User: The target is the KEOPS complex Pcc1-like subunit from Thermoplasma.

Target sequence: MQVKLYLDGYQYRILRPDVEGRYGKADVSLHSEGGSFYIYIEAPDTGSLRTSLSSIARLFHVIDRMEGLING

Starting nanobody, numbered sequentially along the chain: EVQLVESGGGLVQAGDSLRLSCTASGRISSTSIFAWFRQAPGKEREFVSVISWGSGSTDYADSVRGRFSISADSAKNTVYLQMNSLKPEDTAVYYCAVGLGGFTSSDGFEELYLHWGQGTQVTVSS

Here is the predicted structure of the unmutated complex.
Amino acid sequence: MQVKLYLDGYQYRILRPDVEGRYGKADVSLHSEGGSFYIYIEAPDTGSLRTSLSSIARLFHVIDRMEGLING
Amino acid sequence: EVQLVESGGGLVQAGDSLRLSCTASGRISSTSIFAWFRQAPGKEREFVSVISWGSGSTDYADSVRGRFSISADSAKNTVYLQMNSLKPEDTAVYYCAVGLGGFTSSDGFEELYLHWGQGTQVTVSS
């Protein structure tokens, strides 16, 4: 199963080294192509995909909390 | 932090129409997606519809395709679900959610959605 999650430039810059890697059975990579930024997920099954999505969502929640601390 | 408030639920008769609204506060990325999910009593929450915040592209669960229409008003930070030809089987609490963008088989995965509203009840009597 392959999934692309599109990012804006701000999200891309924040996530770059922290998001890539292996999440259980899923491979997660970060890409910049033709002015588009995206996370690419390759997972063998639905369960592995859900696990990687949950992990990525947690990263976004952490970033939101840190952004609030820095800006506030 | 993003907060979502649903409104527009109510009690209607089979065949009626109803329009739900979901208003977001806070920063919404142009790459975000908004979705409606619903949960009937004793059942698991299920995907209803999704819209891309930036592109306006939409998708629907098969059970509502042709009857429901999702739309967005970016000036009001609001997403709508127009529900036509309502059936008793559409009775549920409807939830608005916002998450990471992508129109693939994953759009129905709840894990993609970072923020959820409190839900609004829709009841369709026969």

Advisor: All structures and binding outcomes here are computed predictions, not measurements.

User: The first candidate changes the nanobody's Ser29 to Val and Phe109 to Val. How does it fare?

Advisor: Ser29, in CDR1, hydrogen-bonds to the target's Asp8, while Phe109, in CDR3, rests against a helical patch formed by the target's Thr46, Leu49, Arg50 and Leu53. The candidate scores below the starting design, which remains the incumbent. No reliable binding pose emerges. Valine can supply neither serine's hydrogen bond nor phenylalanine's broad surface, so either substitution could be responsible.

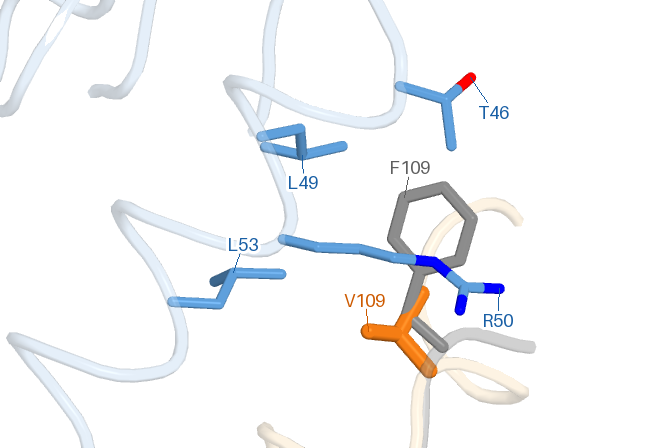
Phe109 to Val beside the target's Thr46, Leu49, Arg50 and Leu53, with the old side chain gray, the new one orange and target residues blue. Dashes in these pictures mark polar contacts in a single prediction; a bond that most other predictions lack is treated as absent in the text.

User: What about Phe109 to Arg alone?

Advisor: This replaces the ring on that same patch, and it is predicted to impair binding severely. The nanobody cannot be placed with confidence. A positive charge probably sits badly among the target's leucines and next to its Arg50.

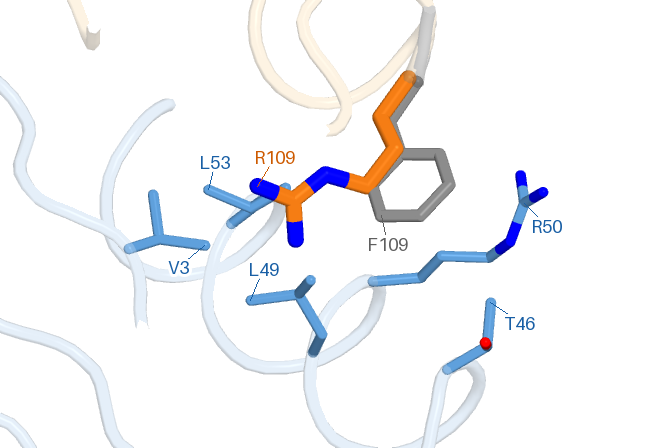
Phe109 to Arg, overlaid on the earlier pose, near the target's Leu49, Arg50 and Leu53.

User: And Ser29 to His with Thr104 to Leu?

Advisor: Ser29 bonds to the target's Asp8, and Thr104 in CDR3 only grazes its Val3 and Lys4. The pair ranks about level with the incumbent and is not kept. His29 touches and hydrogen-bonds to the target's Asp8 and Gln11, while Leu104 finds no lasting partner. As the pose shifts, the nanobody's Phe103 reaches the target's Val3, but Thr31 loses the target's Asp8 and Leu112 its Leu5. Gains and losses may cancel.

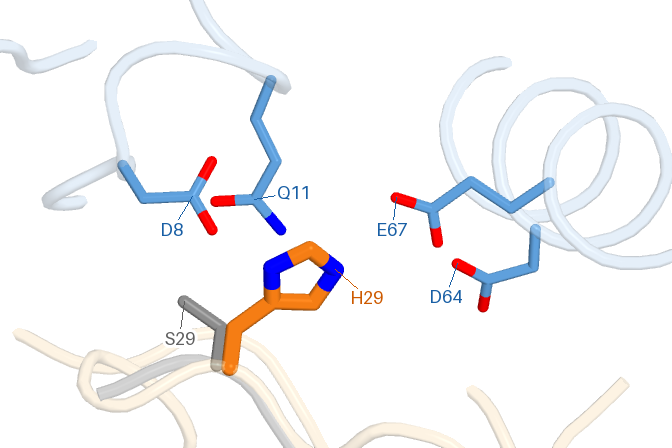
Ser29 to His, with the target's Asp8, Gln11, Asp64 and Glu67.

User: What happens with Phe109 to Lys and Leu112 to Val?

Advisor: Phe109 covers the helical patch, and Leu112, also in CDR3, touches Leu5 on a target strand. The candidate ranks far lower, without a dependable pose. Lysine likely brings the same charge problem as arginine, though the shorter valine may contribute too.

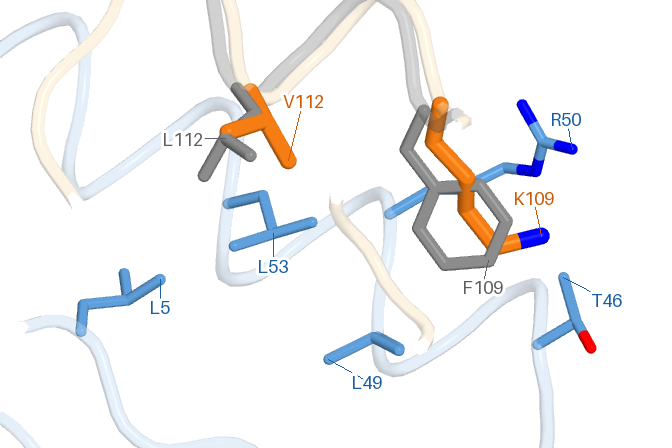
Phe109 to Lys and Leu112 to Val, overlaid on the earlier pose, by the target's Leu5, Leu49, Arg50 and Leu53.

User: How about Leu100 to Met with Glu111 to Tyr?

Advisor: Both lie in CDR3. Leu100 contacts the target's Leu5 and Phe60, while Glu111 lies along its Arg50, Leu53 and Ser54 and forms a salt bridge with that arginine. The combination is computed to be unfavorable, and its placement is uncertain. Tyrosine cannot make the salt bridge, a plausible cost, but methionine's share is unknown.

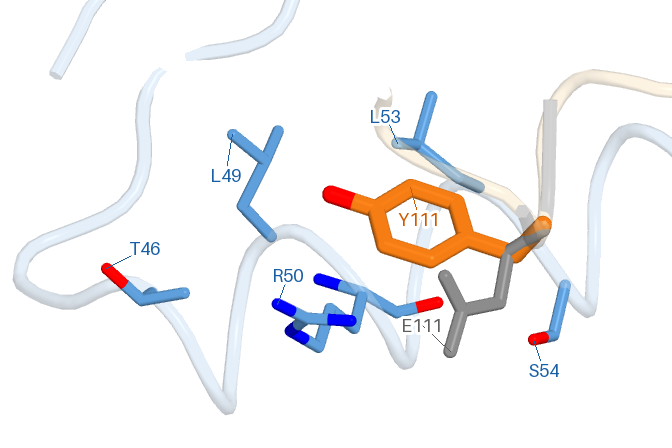
Glu111 to Tyr, overlaid on the earlier pose, near the target's Arg50, Leu53 and Ser54.

User: What does Thr31 to Ala do?

Advisor: Thr31 in CDR1 touches the target's Tyr6, Leu7 and Asp8, and hydrogen-bonds to the Tyr6 backbone and to Gln11. Predicted binding is essentially unchanged, so the incumbent stays. Ala31 retains only the contact with the target's Leu7. Perhaps threonine's hydrogen bonds gain little over those it could make with water.

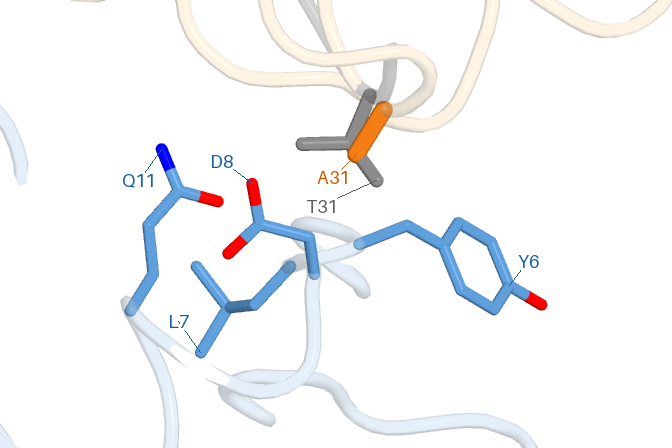
Thr31 to Ala, with the target's Tyr6, Leu7, Asp8 and Gln11.

User: And Leu114 to Gly?

Advisor: Leu114 in CDR3 sits against the target's helical Ala57, Phe60 and His61, and its backbone hydrogen-bonds to His61. Glycine scores below the incumbent and yields no trustworthy pose. Having no side chain at all may both remove contact and leave the backbone too flexible.

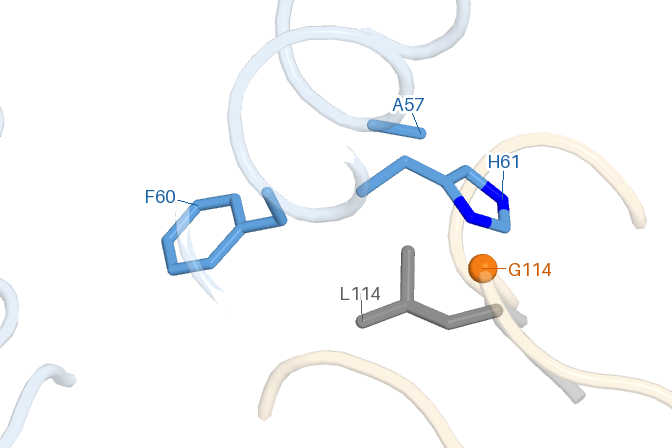
Leu114 to Gly, facing the target's Ala57, Phe60 and His61.

User: What of Arg27 to Pro together with Leu100 to Arg?

Advisor: Arg27 in CDR1 has no consistent partner, whereas Leu100 meets the target's Leu5 and Phe60. The pair is predicted to impair binding, and the complex is poorly defined. Arginine may be unwelcome at that hydrophobic spot, or proline may distort CDR1.

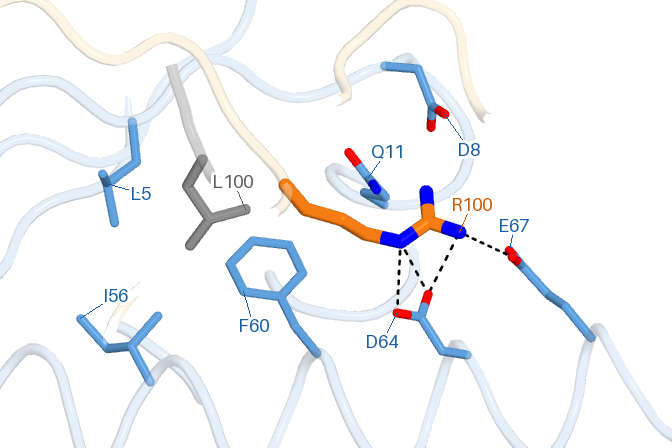
Leu100 to Arg, near the target's Leu5, Ile56 and Phe60.

User: Does Leu100 to Gly alone change anything?

Advisor: It removes the side chain that touches the target's Leu5 and Phe60, and the candidate ranks lower. No convincing pose forms. This single substitution suggests that the leucine matters, probably by filling space between the target's strand and helix.

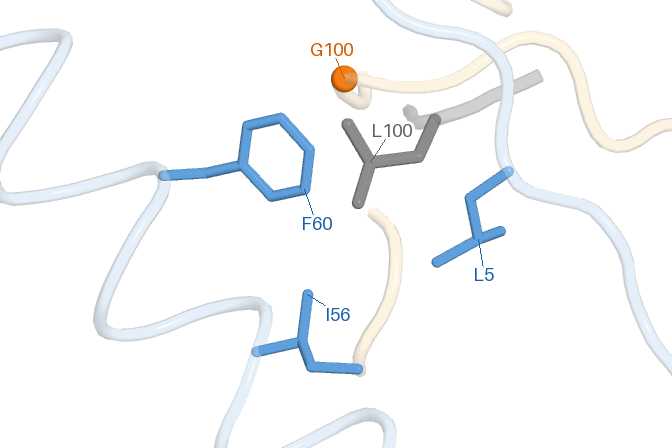
Leu100 to Gly, with the target's Leu5, Ile56 and Phe60.

User: And Ser29 to Asn with Leu100 to Ser?

Advisor: These replace the partner of the target's Asp8 and, again, the leucine against its Leu5 and Phe60. The result is computed to be unfavorable, with no settled pose. A small polar serine likely fills the leucine's space poorly, although an effect of Asn29 cannot be excluded.

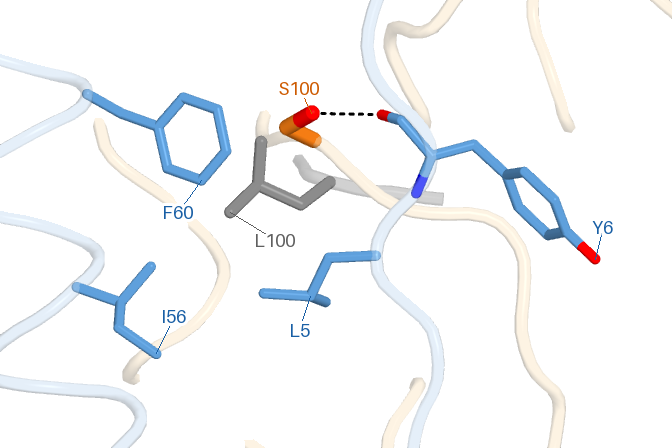
Leu100 to Ser, near the target's Leu5, Tyr6, Ile56 and Phe60.

User: What about Ser106 to Tyr?

Advisor: Ser106 in CDR3 only brushes the target's Val3, Leu49 and Leu53. Tyrosine is predicted to improve binding, and this candidate becomes the incumbent. Tyr106 lies against the target's Met1, Val3 and Leu49, while the pose shifts and the nanobody's Leu100 loses the target's Phe60. The ring probably buries hydrophobic surface that serine is too small to cover.

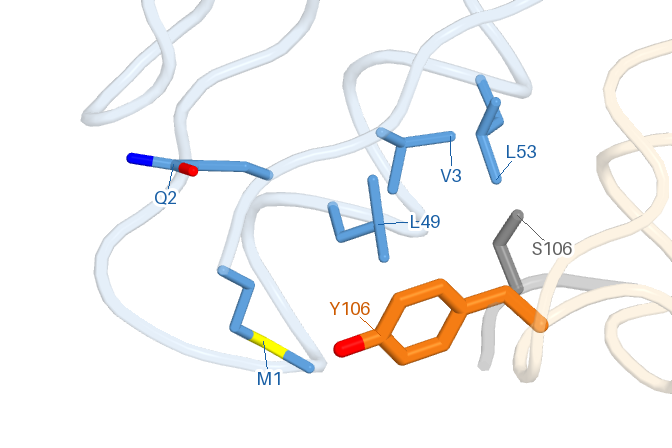
Ser106 to Tyr, with the target's Met1, Val3, Leu49 and Leu53.

User: With Tyr106 in place, how does Phe109 to Thr fare?

Advisor: Phe109 still spans the target's Thr46, Leu49, Arg50 and Leu53. The candidate scores far below the incumbent. Of those four, Thr109 reaches only Arg50. The nanobody's Leu100 and Leu112 pick up the target's Phe60 and Leu53, respectively, but this apparently cannot make up for the missing ring.

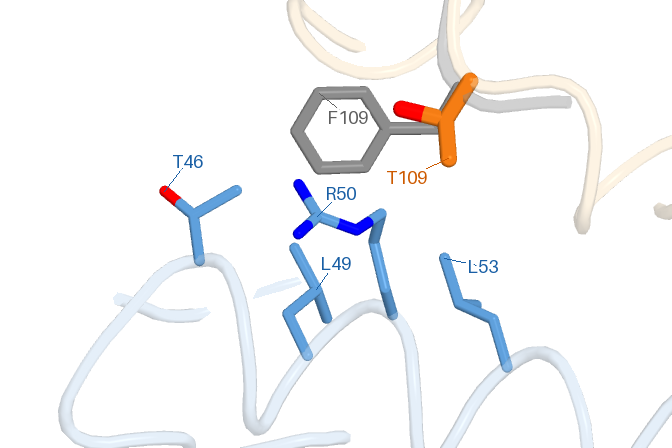
Phe109 to Thr, beside the target's Thr46, Leu49, Arg50 and Leu53.

User: And Leu100 to Val with Leu114 to Met?

Advisor: In the incumbent, Leu100 touches the target's Leu5, and Leu114 touches its Ala57 and Phe60, with a backbone hydrogen bond to His61. This pair ranks lower. Val100 trades the target's Leu5 for Phe60, and Met114 keeps both side-chain contacts but loses the hydrogen bond. Elsewhere, the nanobody's Arg27 forms a salt bridge with the target's Glu67, Leu112 reaches its Leu53, and His115 bonds to its Asp64. The losses may outweigh these gains, but the contacts give no clear explanation.

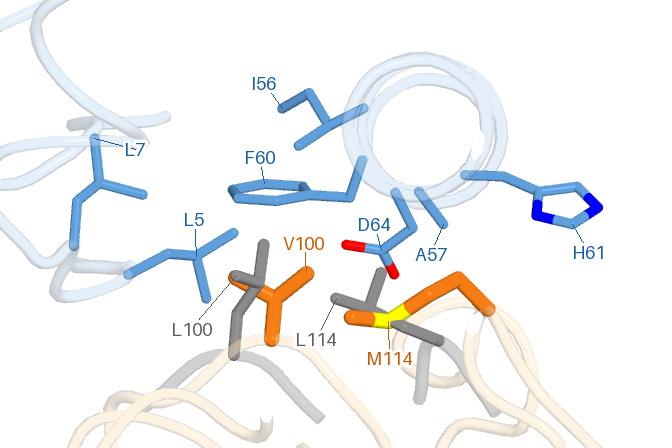
Leu100 to Val and Leu114 to Met, with the target's Leu5, Ala57, Phe60 and His61.

User: What happens with Arg27 to Thr and Leu112 to Asp?

Advisor: Arg27 forms a salt bridge with the target's Asp8 in the incumbent, and Leu112 contacts its Leu5. The candidate is computed to be highly unfavorable, and no pose is credible. Burying a carboxylate against leucine is likely costly, and threonine cannot form the salt bridge, so both may contribute.

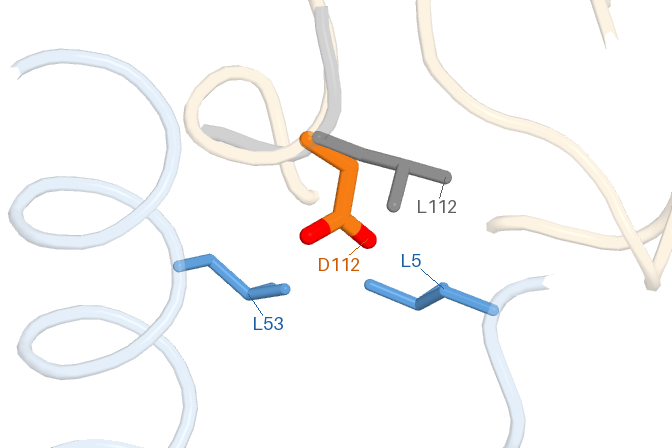
Leu112 to Asp, overlaid on the earlier pose, near the target's Leu5 and Leu53.

User: How about Gly101 to Lys?

Advisor: Gly101 in CDR3 makes a backbone-to-backbone hydrogen bond with Tyr6 on the target's strand. Lysine ranks far lower. Yet the bond survives and Lys101 also touches that tyrosine, while the nanobody's Leu100 gains the target's Phe60 and Leu112 moves from its Leu5 to Leu53. These contacts do not explain so large a drop. The loop may need a backbone shape that glycine adopts most easily.

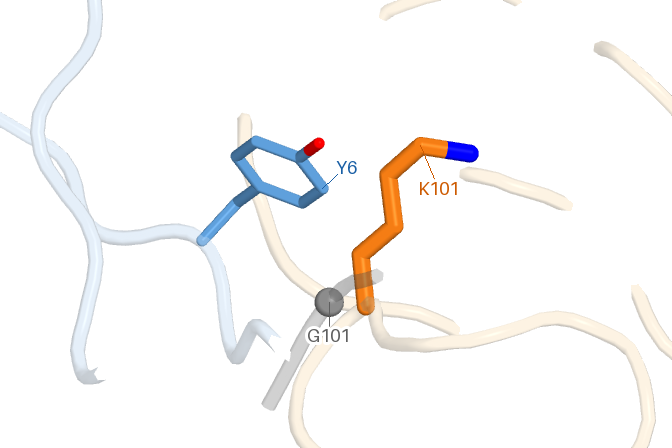
Gly101 to Lys, next to the target's Tyr6.

User: And Thr31 to Arg with His115 to Asn?

Advisor: Thr31 touches the target's Tyr6 and Leu7 and bonds to the Tyr6 backbone and Gln11, while His115 in CDR3 just skims its His61. The pair is predicted to impair binding greatly. Arg31 contacts the target's Asp8 and Gln11 and forms salt bridges with Asp8 and Glu67, whereas Asn115 has no stable contact.

The pose shifts too. The nanobody's Arg27 and Ser29 leave the target's Asp8 for Asp64, Leu100 gains its Phe60, and Gly101 loses the bond to its Tyr6. Since alanine is tolerated at position 31, arginine's bulk may be pushing the nanobody off the strand, though Asn115 is not tested separately.

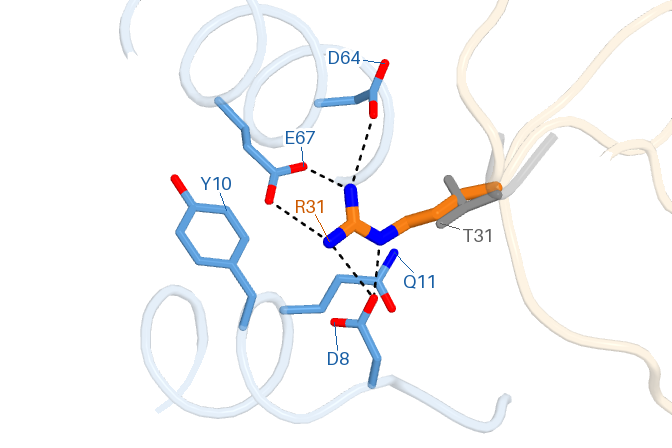
Thr31 to Arg, with the old binder overlaid on the new pose, near the target's Asp8, Gln11 and Glu67.

User: What does Tyr106 to Phe do?

Advisor: Tyr106 rests on the target's Met1, Val3 and Leu49. Phenylalanine scores about the same, and the incumbent keeps tyrosine. Phe106 touches the same three residues, suggesting that the ring matters and the hydroxyl adds little.

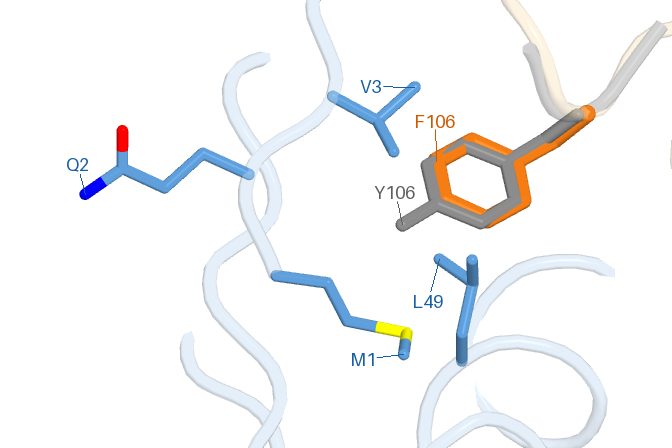
Tyr106 to Phe, with the target's Met1, Val3 and Leu49.

User: And Phe109 to Trp with Leu114 to Ser?

Advisor: Phe109 covers the target's Thr46, Leu49, Arg50 and Leu53, and Leu114 meets its Ala57 and Phe60 while bonding through the backbone to His61. The candidate scores above the incumbent and replaces it. Trp109 covers the same four residues. Ser114 gives up the target's Phe60 but keeps Ala57 and the His61 bond. The nanobody's Glu1 now touches the target's Arg65, Val2 makes a backbone hydrogen bond to its Asp64, and Leu100 reaches its Leu7. The larger ring may fill the patch better, or serine may let the nanobody settle closer, but neither substitution can be credited alone.

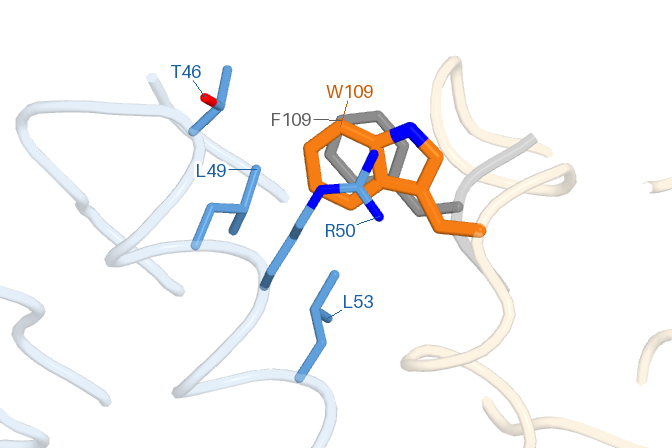
Phe109 to Trp, against the target's Thr46, Leu49, Arg50 and Leu53.

User: Which design is best overall?

Advisor: The one carrying Ser106 to Tyr, Phe109 to Trp and Leu114 to Ser. It ranks far higher than the starting nanobody, with a confidently predicted interface.

Its sequence is: EVQLVESGGGLVQAGDSLRLSCTASGRISSTSIFAWFRQAPGKEREFVSVISWGSGSTDYADSVRGRFSISADSAKNTVYLQMNSLKPEDTAVYYCAVGLGGFTSYDGWEELYSHWGQGTQVTVSS

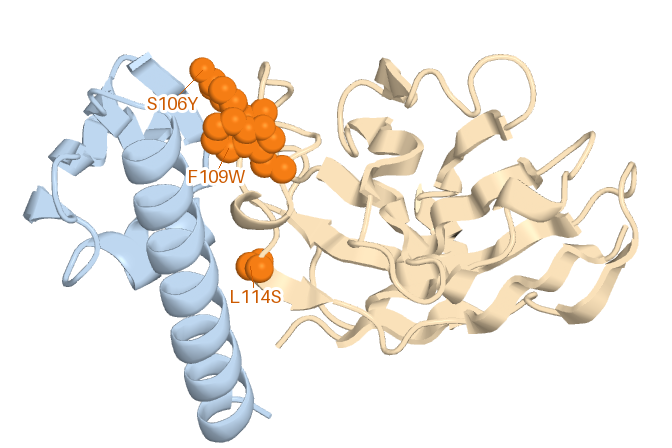
The whole final complex, with the target pale blue, the binder pale orange and side chains that differ from the start as orange spheres.

User: What does this target want from a binder?

Advisor: The predictions favor a CDR3 that covers the hydrophobic surface of the target's strand and helices. They favor a large aromatic at binder position 109, over the target's Thr46, Leu49, Arg50 and Leu53, and tyrosine or phenylalanine at 106, over its Met1, Val3 and Leu49. Leucine at 100 and glycine at 101, which bonds to the target's Tyr6 backbone, are worth keeping. So are the binder's Glu111, opposite the target's Arg50, and Leu112, against its Leu5, although these are only varied in pairs.

Binder position 114 can be as small as serine, at least alongside Trp109, with its backbone bond to the target's His61 intact. CDR1 adds polar contacts around the target's Asp8 and Gln11, and accepts alanine at 31.

The predictions disfavor small or positively charged residues at binder position 109, glycine at 100 or 114, and lysine at 101. With less certainty, they also argue against a charge at 100 or 112 and arginine at 31, even where that arginine brings new salt bridges.